# Interface mutations in a minibinder against the nitrite reductase (NADH) small subunit

Target, nitrite reductase (NADH) small subunit: MSAPTMLAWTAVCPLDRLDPDRGVAALVDGVQVALFHTGGELYAVDNLDPVGGAQVMSRGIVGSRGGLPTLASPLHKQVYDLTTGRCLDLPGVALRRHEVRCRDGLVEVRLRQEE

Starting binder: MEIEYLFLMFLSNHELGQDSGEIQKELFKALKEADKESLKEVLKLMKDVKKDYENHPKQLIPDVKETKEIVKDFIKIVEKMLQ

Backbone model:
Amino acid sequence: MSAPTMLAWTAVCPLDRLDPDRGVAALVDGVQVALFHTGGELYAVDNLDPVGGAQVMSRGIVGSRGGLPTLASPLHKQVYDLTTGRCLDLPGVALRRHEVRCRDGLVEVRLRQEE
Amino acid sequence: MEIEYLFLMFLSNHELGQDSGEIQKELFKALKEADKESLKEVLKLMKDVKKDYENHPKQLIPDVKETKEIVKDFIKIVEKMLQ
Repeated sequence: MSAPTMLAWTAVCPLDRLDPDRGVAALVDGVQVALFHTGGELYAVDNLDPVGGAQVMSRGIVGSRGGLPTLASPLHKQVYDLTTGRCLDLPGVALRRHEVRCRDGLVEVRLRQEE
Repeated sequence: MEIEYLFLMFLSNHELGQDSGEIQKELFKALKEADKESLKEVLKLMKDVKKDYENHPKQLIPDVKETKEIVKDFIKIVEKMLQ
């Protein structure tokens, strides 16, 4: 077995570059990630919309359902639960979520490996 | 293939420094084949994207400045197609 792949925290931007409820796209280790700051929490998901097959989620519409933050795809309006990544409209469809944190005003992302 | 998806996918790849050339070829083909209503719809999206870039001028992602100019060029192209 070769050496394990080490996923590291990648600095992306200052927190104040994430306007509330507006997504920002970033490239992290070759993966397009959509970042959101909503309800005082940070979320990072794949920019790829698995339904439409296009890198569009950073332009999605942030909303709320029953107090849970949601993200709607900008063109096909599929709605995803930001806390789990699951599509609320299509069973078995989900956005991959990545780890995200703020340290000293700097947003950092660490890609989640698939299991 | 929706023109709006091709346009947004092209922008995401381009502004993040990823290969966008094949997407651009497909986008131009779709624009040339589009009816007037489809052109009006994608033009509205292009203008919304341009406004979004104007409202957020200090993004950290690479090539955003060049991508903003490319959006302006697409708007001119589609406006000419609609004249």

All structures and all effects of sequence changes were inferred from computational predictions rather than measured.

## The middle of helix 1

The first step introduced Asn13Gly into binder helix 1, where the asparagine formed a hydrogen bond with target Gln32. The predicted hold on the target became looser, so the starting design remained the baseline, the best design so far. Gly13 only grazed target Gln32. The lost hydrogen bond was a likely cause, possibly compounded by glycine's tendency to destabilize helices.

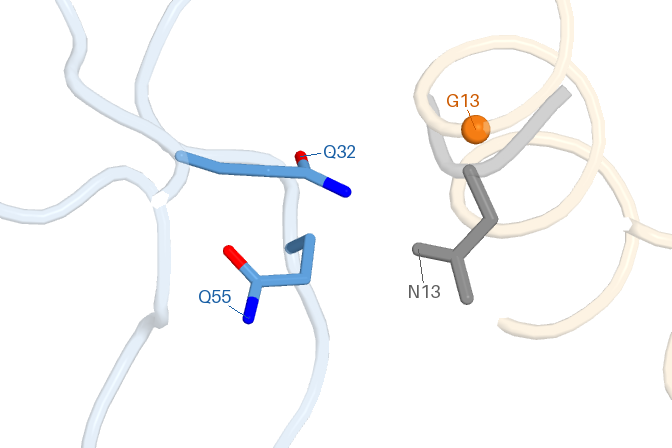
Asn13Gly beside target Gln32 and Gln55, with the old side chain in gray, the new one in orange and target residues in blue. Here and below, any dashes link polar atoms that lie close in one sampled model; only those that persist from model to model count as bonds in the text.

Step 2, Leu11Tyr, replaced a helix 1 leucine that made marginal contact with target Arg59. The prediction was that binding would be severely compromised, and the mutation was dropped. The variant could not be placed on the target with confidence. The larger ring may have disturbed the binder's own packing, but there were no reliable contacts to support an explanation.

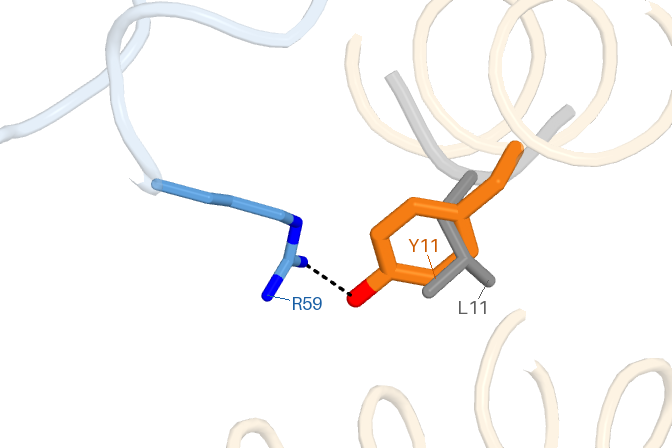
Leu11Tyr shown with target Arg59.

## The loop after helix 3

Step 3 made Leu60Tyr in the binder loop, where the leucine rested against target Cys13 and Arg17. Relative to the baseline, predicted binding improved, and the mutation was carried forward. Tyr60 itself only brushed target Arg17, Arg22 and Arg59. Its neighbor, binder Gln59, gained packing against target Arg22 and a hydrogen bond to the backbone of target Gly23, while binder His56 lost its hydrogen bond to target Asp19. The benefit may therefore have come from a repositioned loop.

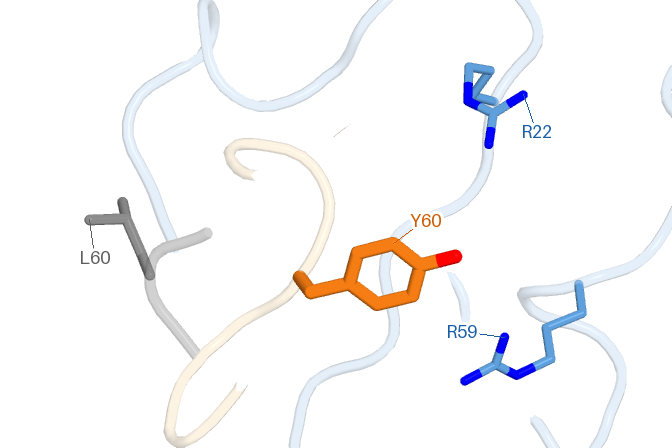
Leu60Tyr with target Arg22 and Arg59, the old binder superimposed on the new pose.

Step 4, His56Asn, altered a loop residue that lay against target Arg22. The modelled hold was neither appreciably tighter nor looser, and the baseline kept His56. Asn56 scarcely reached target Arg22, and hydrogen bonds from binder Tyr53 to target Arg59 and from binder Gln59 to the target Gly23 backbone disappeared. Neither these bonds nor the histidine ring appeared essential.

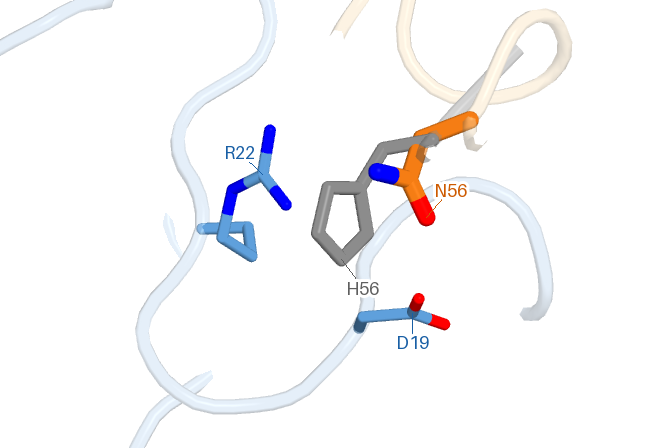
His56Asn near target Asp19 and Arg22.

## The packing face of helix 1

Step 5 was Tyr5His. This helix 1 tyrosine was hydrogen-bonded to target Asp49 and nestled among target Gly52, Ala54, Val56, Leu75 and His76. With histidine in its place, binding was expected to be compromised, so Tyr5 stayed. His5 preserved most of the packing and formed a hydrogen bond to target His76, but lost target Asp49 and Val56. The smaller, more polar ring probably covered this largely nonpolar patch less well.

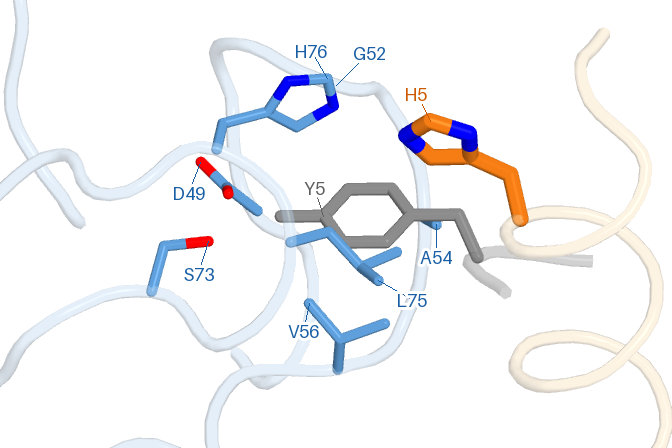
Tyr5His among target Asp49, Gly52, Ala54, Val56, Ser73, Leu75 and His76.

In step 6, Leu16Met changed the helix 1 residue that covered target Ala25, Ala26 and Gln32. Computed binding deteriorated against the baseline, and leucine was retained. Met16 kept those partners and added target Leu27. Binder Tyr5 gained a hydrogen bond to target Ser73, binder Ser12 packed against target Gln55, and binder Gln59 exchanged a hydrogen bond to the target backbone at Gly23 for one at Arg17. These contacts did not explain the decline, although flexible methionine may have been costlier to fix in place than branched leucine.

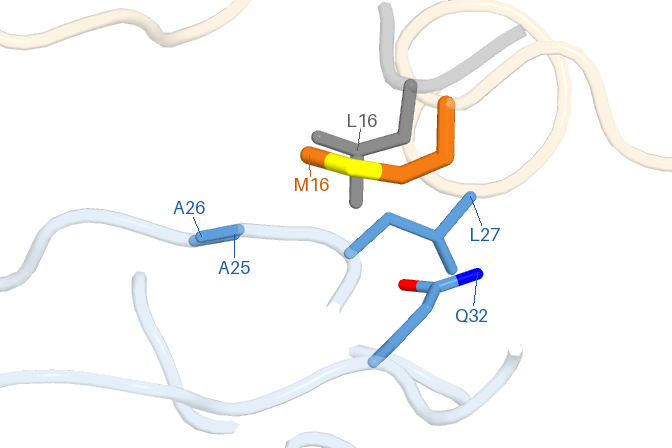
Leu16Met with target Ala25, Ala26, Leu27 and Gln32.

## Polar positions in the loop and helix 1

Step 7, His56Asp, placed a negative charge where the binder histidine leaned on target Arg22. The predicted hold became far looser, and the mutation was rejected. Asp56 packed against target Arg22 and formed a salt bridge with it, but also sat close to the negatively charged target Asp19. Binder Asp52 lost its own salt bridge to target Arg22, and binder Gln59 lost both its packing on that arginine and its bond to the target Gly23 backbone. Because the similarly sized, neutral asparagine had been tolerated, charge was the likely problem, through repulsion and competition for the arginine.

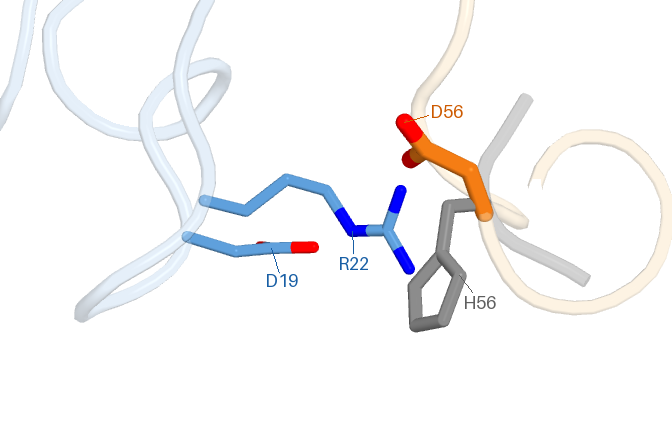
His56Asp near target Asp19 and Arg22.

Step 8 introduced Ser12His in helix 1, where the serine lightly touched target Gln32, Asn47 and Gln55. Binding was predicted to suffer, and serine was kept. His12 formed hydrogen bonds to target Asn47, Ser58 and the Gln55 backbone, and packed against target Val56 and Arg59. Target Arg59 lost its salt bridge with binder Glu15, pairing instead with binder Asp52 and contacting binder Val49, while binder His56 regained its bond to target Asp19. The bulkier ring may have crowded a site better suited to a small residue.

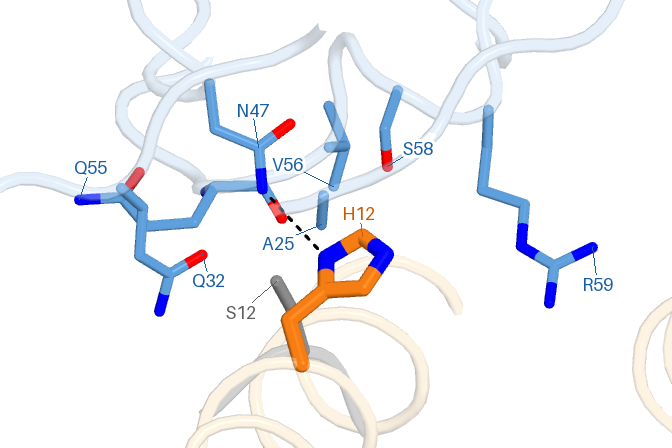
Ser12His among target Ala25, Gln32, Asn47, Gln55, Val56, Ser58 and Arg59.

Step 9, Tyr60Phe, removed the hydroxyl from the loop tyrosine that skimmed target Arg17, Arg22 and Arg59. Relative to the baseline, modelled binding declined, so Tyr60 remained. Phe60 settled onto target Val12, Cys13, Arg17 and Val24, overlapping the site used by the original leucine. Both nonpolar residues thus packed more closely than tyrosine yet fared worse, suggesting that the hydroxyl favored a different and more useful loop arrangement.

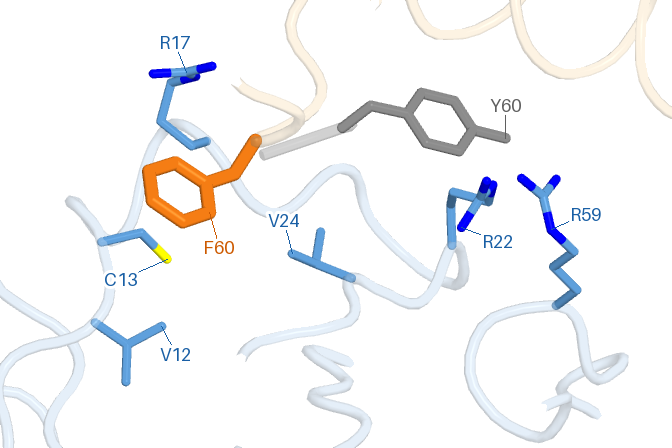
Tyr60Phe with target Val12, Cys13, Arg17, Arg22, Val24 and Arg59.

Step 10, Asn13Lys, returned to the helix 1 asparagine that bonded to target Gln32. The computed hold was much looser, and the baseline stood. Lys13 made only glancing contact with target Gln32, and binder Leu8 came away from target Arg59. Glycine and lysine had both forfeited the same hydrogen bond, which pointed to a preference for the short, neutral amide. Lysine's length or charge may have added to the penalty.

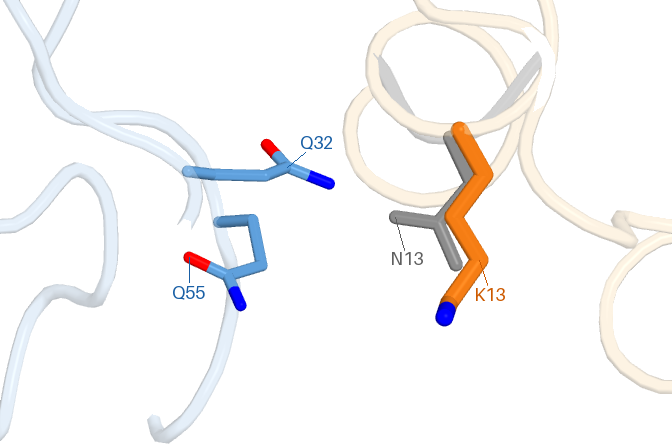
Asn13Lys beside target Gln32 and Gln55.

## The amino terminus

Step 11 made Met1Tyr at the binder's first residue, which lay on target Ala54 just ahead of helix 1. This mutation was expected to compromise binding and was not adopted. Tyr1 found no stable partner on the target, and binder Leu8 again lost its packing against target Arg59. The rigid ring was perhaps less able than methionine to adapt to this edge of the interface.

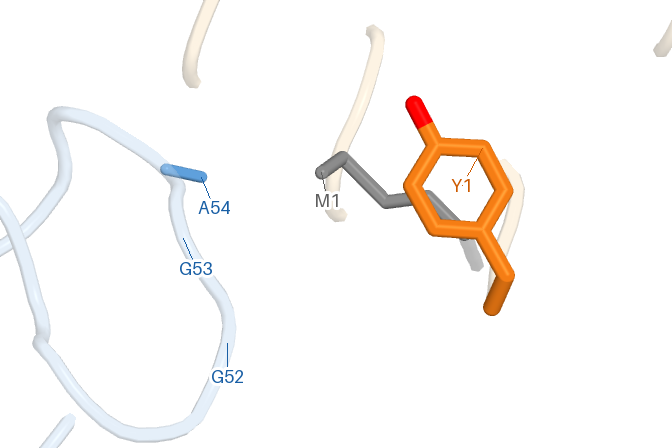
Met1Tyr with target Gly52, Gly53 and Ala54.

## Contacts around target Arg22 and Arg59

Step 12 was Gln59Gly. In the baseline, this binder loop glutamine hydrogen-bonded to the target backbone at Asp19, Arg22 and Gly23, and packed against target Arg22 and Val24. Predicted binding deteriorated, and glutamine was retained. Gly59 offered only a hydrogen bond from its backbone to target Arg22. Binder Tyr60 gained packing and a hydrogen bond with that arginine, and its backbone bonded to target Arg17, but these gains apparently did not replace the glutamine side chain.

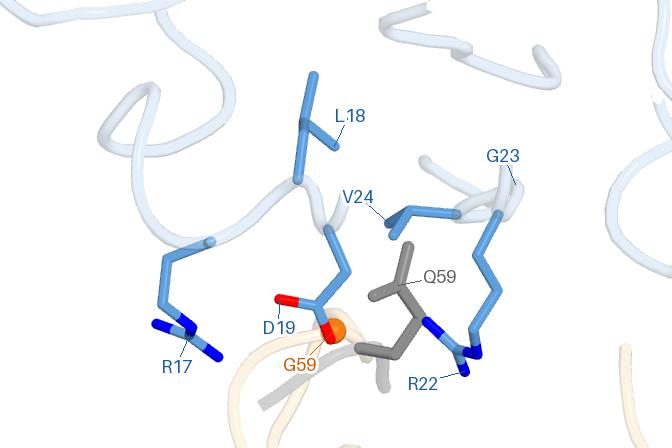
Gln59Gly alongside target Arg17, Leu18, Asp19, Arg22, Gly23 and Val24.

Step 13, Gln59Glu, exchanged the same backbone-binding amide for a carboxylate of similar size. The modelled hold loosened, leaving the baseline unchanged. Glu59 had no persistent target contact, binder Lys58 came near the like-charged target Arg22 and Arg59, and binder Leu8 lost its packing on target Arg59. Charged glutamate cannot donate hydrogen bonds to backbone carbonyls, which plausibly explained its disengagement.

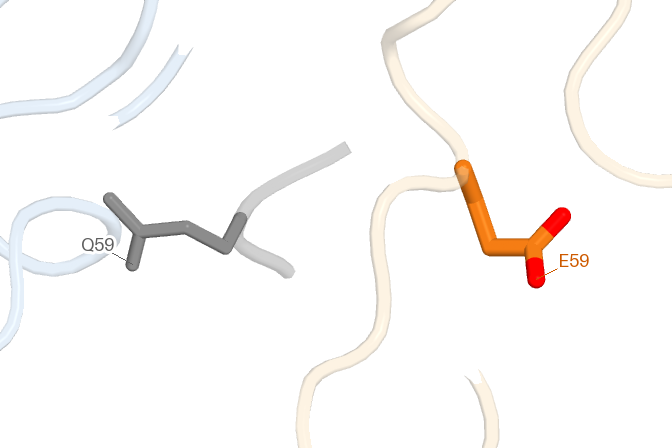
Gln59Glu with the old binder superimposed on the new pose and no target residue near enough to be drawn.

In step 14, Leu8Phe enlarged a helix 1 residue seated against target Val56, Arg59 and Pro74. The prediction was that binding would be impaired, so Leu8 stayed. Phe8 kept target Val56 and Arg59 but traded Pro74 for Leu75. Binder Ile61 gained packing on target Arg17, while binder Tyr53 lost its hydrogen bond to target Arg59. The contacts gave no clear cause, though leucine's shape may have fitted better than a flat ring.

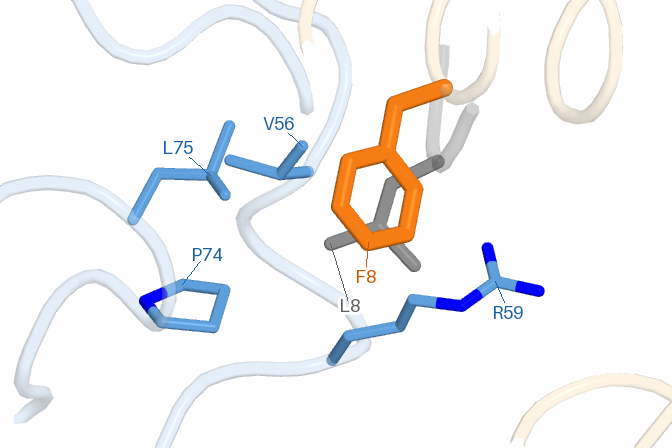
Leu8Phe with target Val56, Arg59, Pro74 and Leu75.

Step 15, Gln59Met, put a nonpolar chain in place of the loop glutamine that bonded to the target backbone and lay against target Arg22 and Val24. Computed binding fell below the baseline, and the mutation was discarded. Met59 preserved the packing but none of the hydrogen bonds. The backbone of binder Tyr60 bonded to target Arg17, and binder Leu8 separated from target Arg59. Together with glycine and glutamate, this result suggested that the position depended on the amide's hydrogen bonding as well as on bulk.

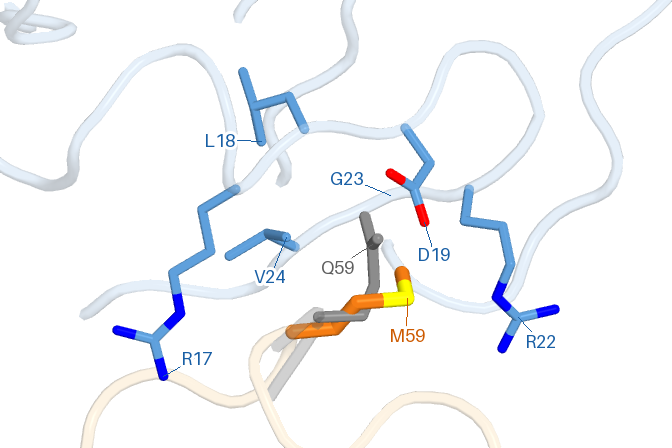
Gln59Met alongside target Arg17, Leu18, Asp19, Arg22, Gly23 and Val24.

## Helix 3 and the adjoining loop

Step 16 introduced Tyr53Ile in helix 3, where the tyrosine was hydrogen-bonded to target Arg59. The predicted hold was looser, and tyrosine was kept. Ile53 made no lasting contact with the target, although binder Ile61 gained packing on target Arg17. The same hydrogen bond had vanished without evident cost in step 4, so the tyrosine may instead have mattered for supporting the binder's own structure.

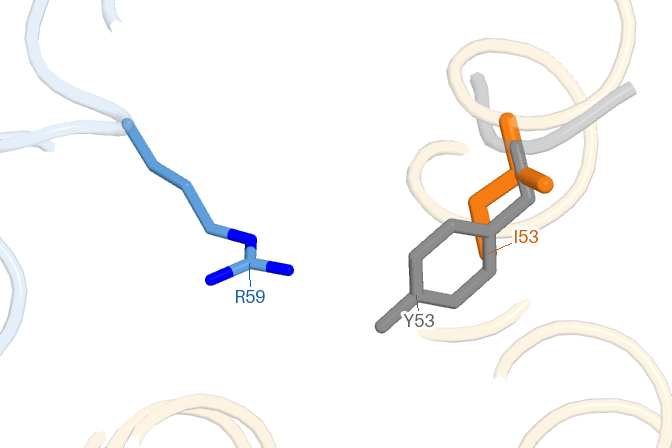
Tyr53Ile shown with target Arg59.

Step 17, Ile61Leu, moved the branch point of a loop side chain that had only just reached target Arg17. Binding was predicted to improve, and this variant became the baseline. Leu61 packed against target Cys13, Arg17, Val24 and Ala26, and the backbone of binder Tyr60 bonded to target Arg17, while binder Tyr53 lost its bond to target Arg59. Branching farther from the backbone probably let leucine enter this mostly nonpolar patch.

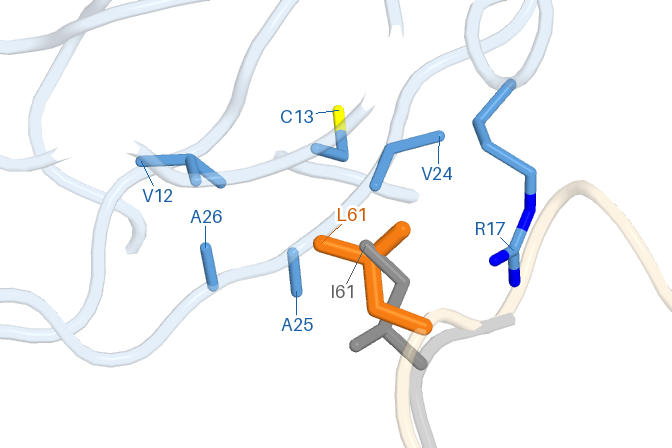
Ile61Leu among target Val12, Cys13, Arg17, Val24, Ala25 and Ala26.

Step 18, Lys44Glu, reversed the charge of a helix 3 residue with no consistent target contact. Relative to the baseline, predicted binding persisted essentially unchanged, and the mutation was not carried forward. Glu44 likewise stayed off the target, although binder Gln18 gained a hydrogen bond to the backbone of target Gly30. The position was probably too remote for its charge to matter.

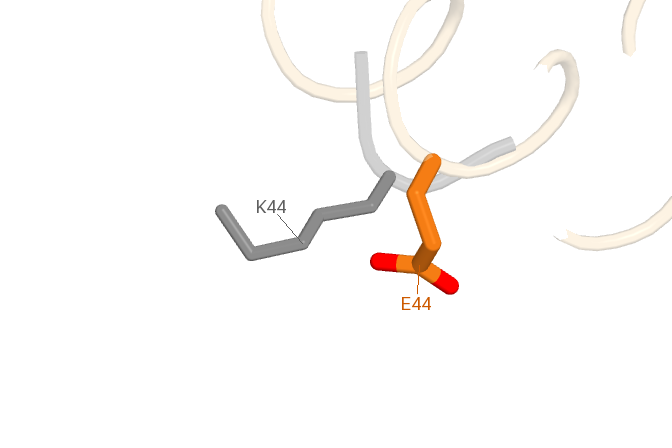
Lys44Glu, with no target residue near enough to be drawn.

## The interface as a whole

The best design carried Leu60Tyr/Ile61Leu. It was predicted to bind far better than the starting design, and its interface was modelled with confidence.

Final binder: MEIEYLFLMFLSNHELGQDSGEIQKELFKALKEADKESLKEVLKLMKDVKKDYENHPKQYLPDVKETKEIVKDFIKIVEKMLQ

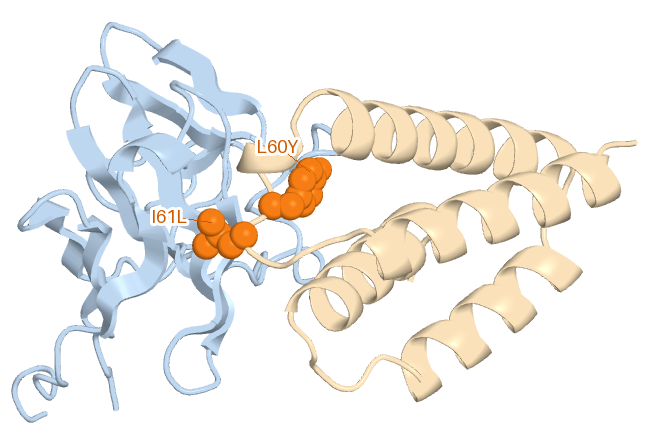
The final complex, with the target in pale blue, the binder in pale orange and the Leu60Tyr/Ile61Leu side chains as orange spheres.

On binder helix 1, the predictions favored tyrosine at position 5 over target Ala54 and Leu75, leucine at 8 against target Val56 and Arg59, and leucine at 16 on target Ala25 and Ala26. Near target Gln32 they favored a small serine at 12 and a hydrogen-bonding asparagine at 13. Salt bridges from binder Glu15 to target Arg59 and from binder Asp52 to target Arg22 were present in the final model but were never tested directly.

In the binder loop, the predictions favored histidine or asparagine at 56, a glutamine amide at 59 beside target Arg22, tyrosine at 60, and leucine at 61 on the patch around target Cys13 and Val24. They disfavored acidic residues at binder positions 56 and 59, glycine or lysine at 13, aromatic rings at 1, 8, 11 and 12, methionine at 16, and isoleucine at 53. Added contacts often accompanied weaker predicted binding, so side-chain shape and hydrogen-bonding chemistry appeared to be the better guides.